Designing an antibody Fv against DsrE

The starting design is an antibody Fv that rests against its target, the DsrE protein from Aquificota, using loops from both its heavy chain (HC) and its light chain (LC). All structures and binding effects here are computed rather than measured, so they may be mistaken.

Starting design: VH: EVQLLESGGGLVQPGGSLRLSCAASGFTFSDFHYSWVRQAPGKGLEWVSSIRPIRNKTYYADSVKGRFTISRDNSKNTLYLQMNSLRAEDTAVYYCARDHVKLFLDSDSEYVWGQGTTVTVSS VL: QAVLTQPASLSASPGASASLTCTLRSGLNVDNFSIYWYQQKPGSPPQYLLRYLDDSDKQQGSGVPSRFSGSKDASANAGILLISGLQSEDEADYYCMIEHDRLNVFGGGTKLTVL

Target: MAKKKVVSIIKSNPFGWKTFEALRQAVGMALDHQVSVVFMRDGVFALTNWNPNLIGVPSFDKSIEALGMLNARIIVNKECLGDRGITKLKDFGVEIEILSKNEICQIINEAEVVITW

Folding the sequences together gives this model.
């Protein structure tokens, strides 16, 4: 079975269902494929230190930790962090790569599957 | 002063094994990415392997996959390269290098190179 | 097929400028990569010179003179190391490197001779 290069782009803010479902799908795909999860626009807030339980949203910690354990790439757009004044990310115990728009463009250009949320 | 010191090189027969060590000082060892880079006589630089600080993720050049294992011991500030099933084309000076700083806001760090240790694979 | 291609040698006079190129293979766009540059003198380990992504995202190595600079030629798909005001101690081998798919890739190197 051939592995595919998959890029999942999370643009939606984390206060709805999309971020949780995107991460769950990415974990599932990372079992058999080379997965990169890219946070951009308001999606970058998923990586900040806030309490999802206060609004009834499950924590992203386990999904993000699982992605790291499955060797998925977890990427956040540097410009989107800067535009939103974000200077600190939550420590999930996994590597989070802070990449420019151009660097992310190369990753997308090499992807076989691109999914947006 | 930031220093990297390789050791463990030597003469070995094809099919043999060696373990290289890289002792680090002058910085917080556990915070960085490390690489092994080799240079065959009269040739250019060839990246061999890297190890990342979080979860000790490892990466290998295709030419060494399955034969070489990079590892580190944070309590000894030491990087290792276990080389098995050595071939004549593995003959080179092996450099260890400190790669990128492990921070949540990716900050640049310079590659810091060791002095190298020579591995000769000859029958 | 080589990921990075550098000319094997280059000669230039003292006081002149040298422009060392590092060409990426097709499928890789130079605009999308940080290009790292290293200098190696005979009998010594390599030394870091600089990294260049673009004019707003670059780094000069500690103690590296400002006469060393990075740029890119997008039409040639190449990173460029510019050395101005060449001095005899600039005679060395020069390597470019990129990180691609979490792997480091070096070019073949250019021997710079200062005549």
């Amino acid at each position: 079975m051939a592995k595919k290069k998959v890029v999942s782009i999370i643009k939606s803010n984390p206060f709805g269902w999309k971020t949780f479902e995107a991460l769950r799908q990415a974990v599932g795909m990372a079992l058999d494929h080379q997965v990169s999860v890219v946070f951009m626009r308001d999606g970058v807030f998923a990586l900040t230190n806030w309490n999802p339980n206060l609004i009834g949203v499950p924590s992203f910690d386990k999904s993000i930790e699982a992605l790291g354990m499955l060797n998925a790439r977890i990427i956040v757009n540097k410009e989107c962090l800067g535009d939103r004044g974000i200077t600190k990310l939550k420590d999930f115990g996994v590597e989070i790569e802070i990449l420019s728009k151009n660097e992310i463009c190369q990753i997308i250009n090499e992807a076989e599957v691109v999914i947006t949320w | 002063e930031v220093q990297l010191l390789e050791s463990g090189g030597g003469l070995v027969q094809p099919g043999g094994s060696l373990r290289l060590s890289c002792a680090a000082s002058g910085f917080t060892f556990s915070d960085f990415h490390y690489s092994w880079v080799r240079q065959a006589p009269g040739k250019g630089l060839e990246w061999v392997s890297s190890i990342r600080p979080i979860r000790n993720k490892t990466y290998y050049a295709d030419s060494v996959k399955g034969r070489f294992t990079i590892s580190r011991d944070n309590s000894k500030n030491t990087l290792y390269l276990q080389m098995n099933s050595l071939r004549a084309e593995d003959t080179a000076v092996y450099y260890c290098a400190r790669d990128h700083v492990k921070l949540f806001l990716d900050s640049d760090s310079e590659y810091v190179w060791g002095q190298g240790t020579t591995v000769t694979v000859s029958s | 097929q080589a990921v990075l291609t550098q000319p094997a040698s280059l000669s230039a006079s003292p006081g002149a400028s040298a422009s060392l190129t590092c060409t990426l293979r097709s499928g890789l766009n130079v605009d999308n990569f940080s290009i790292y540059w290293y200098q190696q003198k005979p009998g010594s380990p390599p030394q870091y010179l600089l990294r260049y992504l673009d004019d707003s995202d670059k780094q000069q190595g500690s103690g590296v003179p400002s006469r060393f600079s990075g740029s890119k030629d997008a039409s040639a798909n190449a990173g460029i190391l510019l050395i101005s005001g060449l001095q005899s101690e600039d005679e060395a081998d020069y390597y470019c490197m990129i990180e691609h798919d979490r792997l480091n890739v070096f070019g073949g190197g250019t021997k710079l001779t200062v005549l």

Numbering runs sequentially along each chain. Binder residues carry HC or LC, and unprefixed residues belong to the target.

HC R52 forms a salt bridge with E95, HC I54 lies against V94 and E95, and HC F104 and HC L105 cover a patch made of T87, K88, L89 and I98. The first LC loop gathers around Q106 on a target helix, where LC H100 also hydrogen bonds to E110. Further salt bridges join LC D57 to K78, LC D101 to K5 and LC R102 to E97. This design is the initial running best.

Consider LC N29->S/LC D57->R. Does it raise, lower or preserve binding to the target? It is predicted to lower it sharply. LC N29 hydrogen bonds to Q106 through its backbone, which serine could also do, but arginine at LC 57 puts a positive charge where aspartate pairs with K78. That reversal is the likelier cause, though the variant has no reliable modelled pose to confirm it.

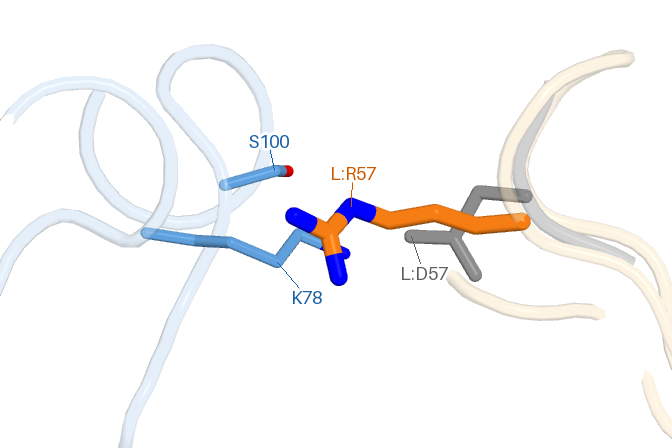
LC D57->R near target K78 and S100, overlaid on the earlier pose, with the old side chain gray, the new one orange and target residues blue. Dashes in these pictures mark polar contacts in a single prediction; the discussion ignores those that don't recur across predictions.

Would LC N29->K/LC N32->L hurt how this binder sticks to the target? Yes, it is predicted to hurt. LC K29 keeps the backbone bond to Q106. LC L32 still lies against N102 and Q106 and also reaches C105, but it cannot make asparagine's hydrogen bond to Q106. That loss may matter, although LC D57 also ends up near the like-charged E79, and HC R55 loses a salt bridge to E65.

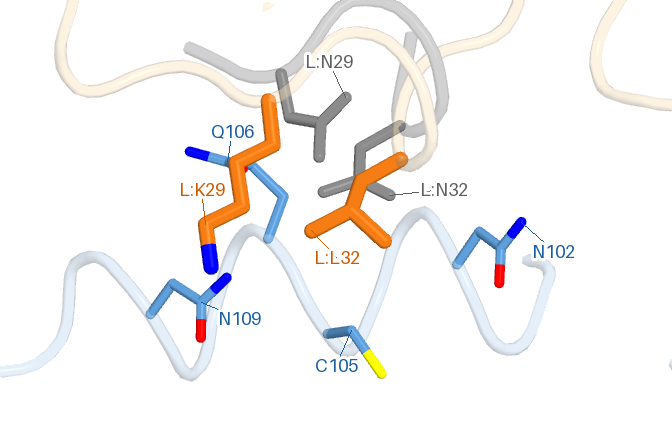
LC N29->K/LC N32->L with target N102, C105, Q106 and N109.

Compared with the running best, does the LC F33->T version have improved binding? No, predicted binding declines steeply. The phenylalanine ring rests against Q106, and with threonine the binder cannot be placed with confidence. Since this is the only mutation, the ring appears to be an important support that a small, branched side chain cannot replace.

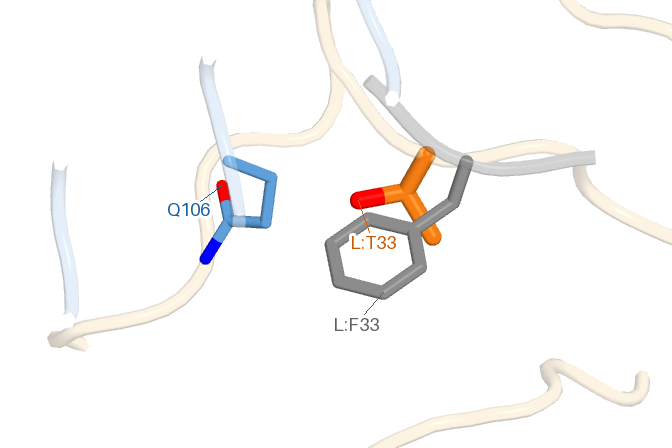
LC F33->T beside target Q106.

Can you tell me if LC L28->E/LC H100->N compromises binding? Yes, computed binding is badly compromised. LC L28 only grazes Q106 and E110, whereas LC H100 sits against E110 and hydrogen bonds to it. The variant's pose is uncertain. The new glutamate may repel E110, or asparagine may be a poor substitute for the histidine ring, and the pair does not separate these possibilities.

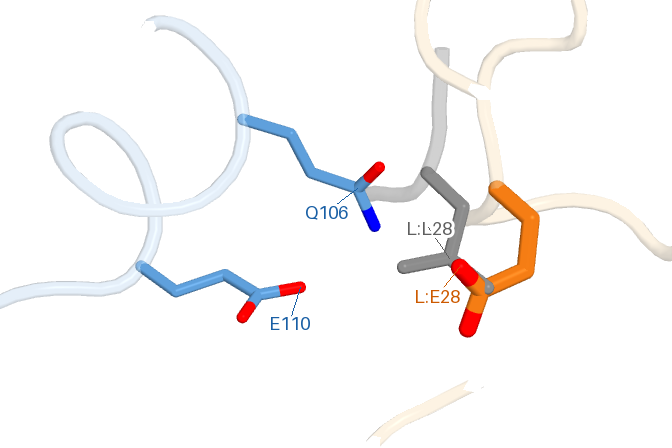
LC L28->E near target Q106 and E110.

Does the HC L105->M variant bind less or more avidly than the running best? About equally avidly, by prediction. Leucine touches T87 and I98, while the more flexible methionine makes no lasting contact. Those contacts therefore seem to contribute little here. The starting design remains the running best.

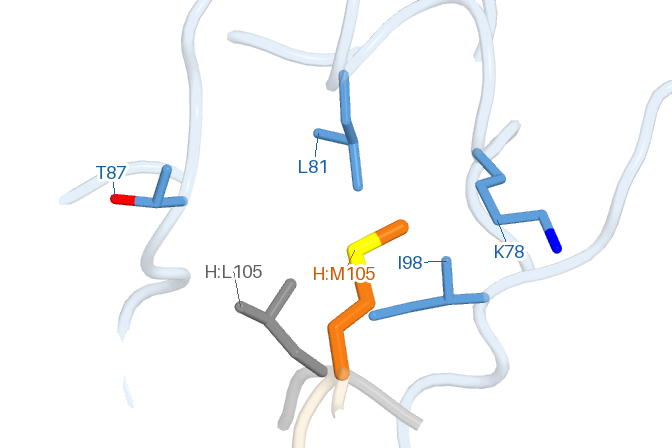
HC L105->M among target K78, L81, T87 and I98.

Consider HC K102->R/LC N29->I. Does it raise, lower or preserve binding? It raises predicted binding, and this variant becomes the running best. HC K102 has no stable partner, but arginine forms a salt bridge with E103, perhaps because its broad charged tip reaches the carboxylate more easily. LC I29 retains the backbone bond to Q106. Elsewhere, HC F104 meets I98 and LC L53 meets E103, while HC R55 lets go of E65. The new bridge is a plausible explanation, but neither mutation is tested alone.

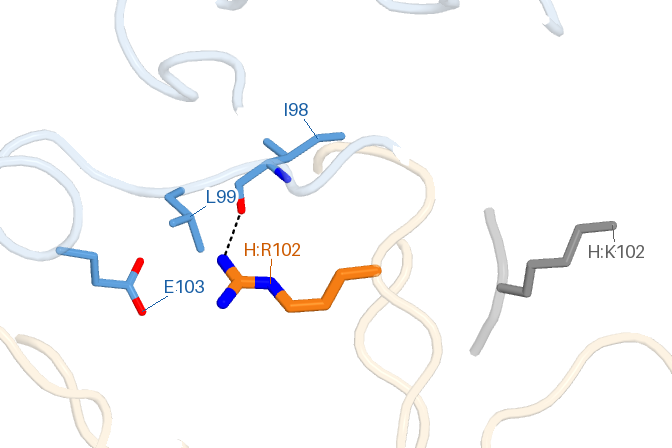
HC K102->R with target I98, L99 and E103, the old binder overlaid on the new pose.

Would HC R102->Y/LC L28->Q hurt how the binder sticks? Yes, it is expected to hurt. Tyrosine gives up the salt bridge to E103 and finds no steady contact in its place. LC Q28 gains a hydrogen bond to E110, which leucine only brushes. The lost charge pair may outweigh that gain.

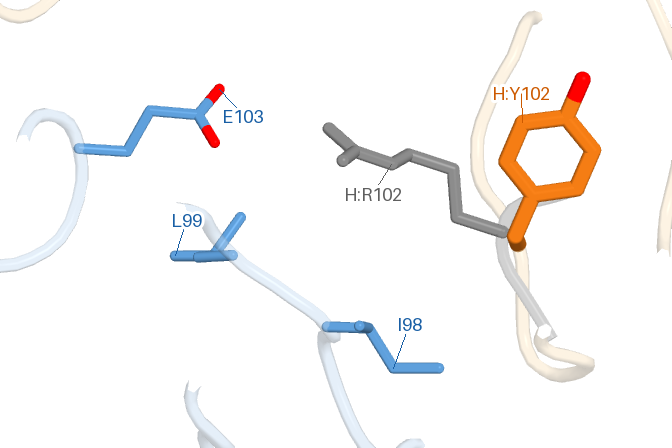
HC R102->Y with target I98, L99 and E103.

Against the running best, does HC K57->F improve binding? Yes, modelled binding improves, and the mutation is carried forward. In the running best, lysine hydrogen bonds to N71 and the backbone of G68, whereas phenylalanine simply lies against N71. Its neighbours adjust: HC P53 meets E95, HC I54 meets G93 and HC Y59 hydrogen bonds to N71, though HC R52 no longer presses against E95. The ring seems to seat the whole loop better, which could repay the lost hydrogen bonds.

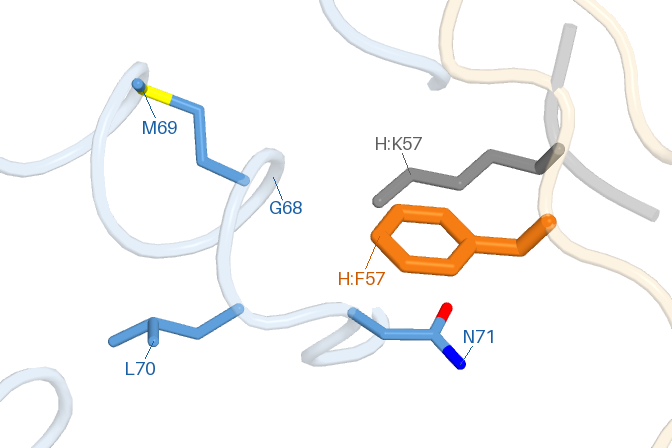
HC K57->F beside target G68, M69, L70 and N71.

Does HC R102->D compromise binding? Yes, severely, according to the prediction. Arginine pairs with E103 despite lying near the positive K78, while aspartate holds no contact and is probably repelled by E103. The second HC loop also rearranges its contacts along G93, V94 and E95. This single mutation shows that the choice of side chain at HC 102 matters in its own right.

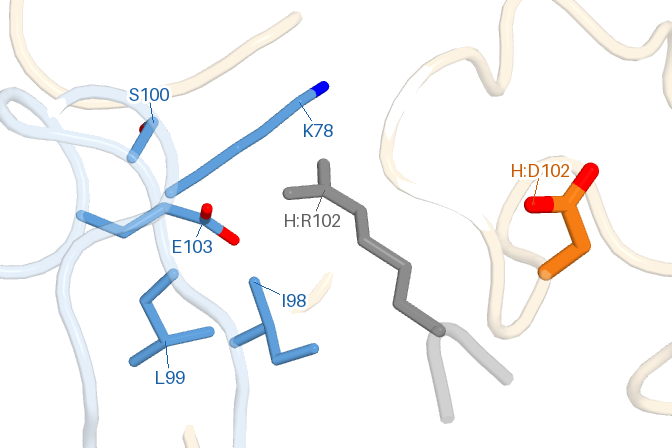
HC R102->D with target K78, I98, L99, S100 and E103.

Does HC F57->R/HC L103->T/LC D31->N/LC F33->N bind less or more avidly than the running best? Far less avidly, by prediction. HC R57 touches N71 and hydrogen bonds to it and to the G68 backbone, and HC 103 skims I98 both before and after. LC N31 loses a backbone bond to N102. LC N33 trades the ring's contact with Q106 for a hydrogen bond, while LC N32 loses its own bond to Q106 and LC R102 loses a salt bridge to E95. No mutation can be singled out, but the result agrees with the earlier cost of removing the LC F33 ring.

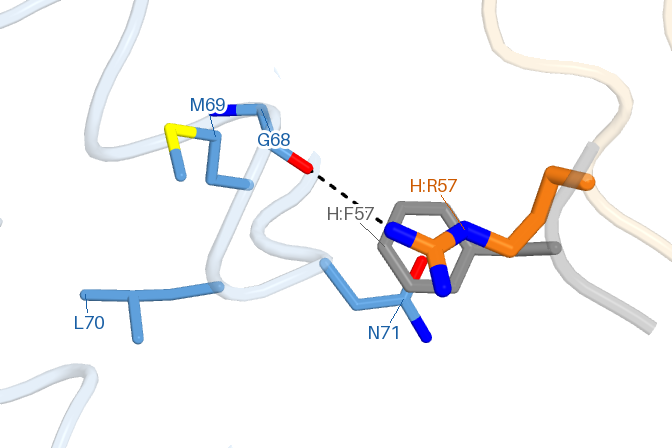
HC F57->R beside target G68, M69, L70 and N71.

Consider HC R55->N/HC L105->W/LC I29->S/LC F33->D. Does it raise, lower or preserve binding? It lowers predicted binding greatly, leaving no trustworthy pose. In the running best, HC R55 is at the fringe of the interface, HC L105 touches T87, and the LC I29 backbone and LC F33 ring engage Q106. Losing that ring is again a suspect, though the bulky tryptophan could also crowd the patch around T87.

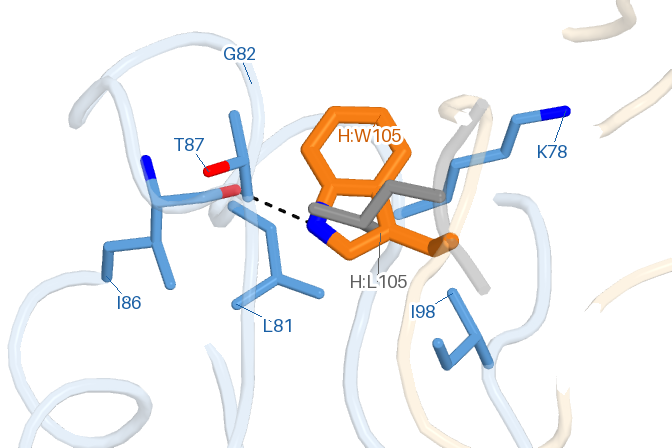
HC L105->W among target K78, L81, G82, I86, T87 and I98.

Would HC R52->F/HC F57->N/HC R102->L/HC L105->D hurt how the binder sticks? Yes, it is predicted to hurt a great deal. HC R52 gives up salt bridges to E95 and E97, and HC R102 its bridge to E103. Their replacements merely lean on E95 and E97, respectively. HC N57 hydrogen bonds to N71 where the ring lay against it, and HC D105 loses touch with T87. Facing acidic residues with nonpolar side chains probably accounts for part of the drop.

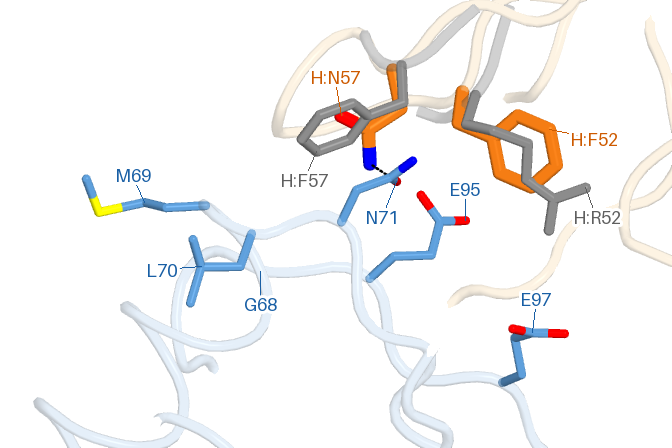
HC R52->F/HC F57->N with target G68, M69, L70, N71, E95 and E97.

Compared with the running best, does HC L103->T/HC F104->K/LC V30->A/LC S34->T improve binding? Yes, computed binding improves, and all four mutations are kept. HC T103 settles against E95 and I96, where leucine only skims I98. LC T34 turns serine's glancing contact with E103 into a hydrogen bond, although LC D57 now sits near that same negative charge. HC 104 stays marginal at I98, and LC 30 has no steady contact either way. The threonines make the visible gains, but that does not establish them as the cause.

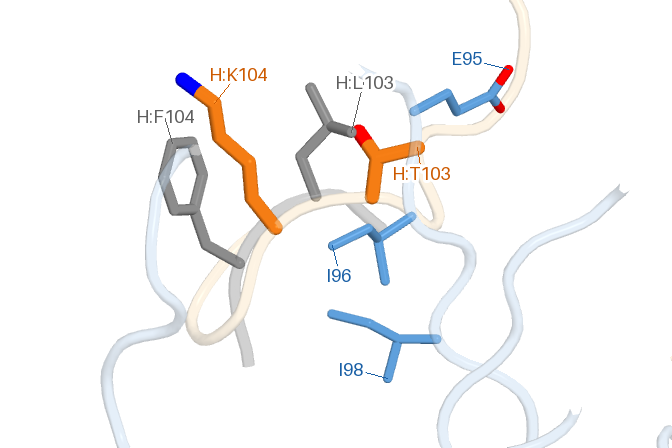
HC L103->T/HC F104->K with target E95, I96 and I98.

Can you tell me if the reversal HC T103->L compromises binding? No, predicted binding is about the same. Leucine keeps the contact with E95 and drops the one with I96. The preceding improvement therefore probably owes more to the other three mutations, with the LC T34 hydrogen bond a reasonable candidate. The running best keeps HC T103.

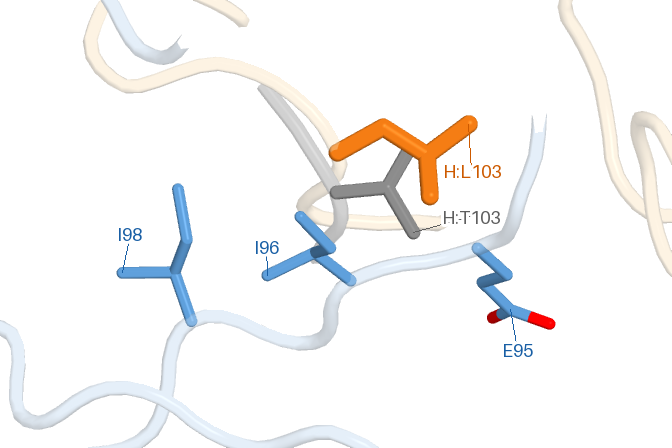
HC T103->L with target E95, I96 and I98.

The best design overall carries HC K57->F/HC K102->R/HC L103->T/HC F104->K/LC N29->I/LC V30->A/LC S34->T. It is predicted to bind far better than the start, with a confidently modelled interface.

Final design: VH: EVQLLESGGGLVQPGGSLRLSCAASGFTFSDFHYSWVRQAPGKGLEWVSSIRPIRNFTYYADSVKGRFTISRDNSKNTLYLQMNSLRAEDTAVYYCARDHVRTKLDSDSEYVWGQGTTVTVSS VL: QAVLTQPASLSASPGASASLTCTLRSGLIADNFTIYWYQQKPGSPPQYLLRYLDDSDKQQGSGVPSRFSGSKDASANAGILLISGLQSEDEADYYCMIEHDRLNVFGGGTKLTVL

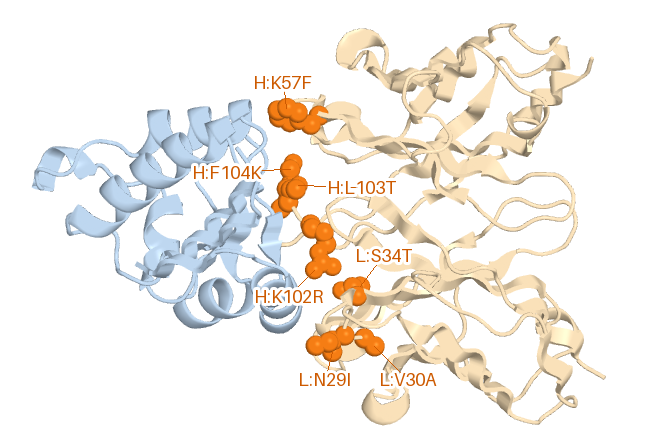
The final complex, with the target pale blue, the binder pale orange and side chains that differ from the start as orange spheres.

The predictions favor a binder that holds the target helix around Q106 with an aromatic ring at LC 33 and a hydrogen-bonding asparagine at LC 32. They favor arginine at HC 102 facing E103, and phenylalanine at HC 57 against N71. On less direct evidence from combined mutations, they also favor arginine at HC 52 for E95 and E97, aspartate at LC 57 for K78, histidine at LC 100 for E110 and threonine at LC 34 for E103.

There is more freedom at HC 103, where leucine and threonine fare alike, and at HC 105, which accepts leucine or methionine. LC 29 makes its bond through the backbone with several different side chains. The predictions argue against small polar residues at LC 33, an acid at HC 102, and stripping away the charged partners of K78, E95, E97 and E103. A new hydrogen bond is no assurance of better predicted binding when a well-placed ring or salt bridge is lost along the way.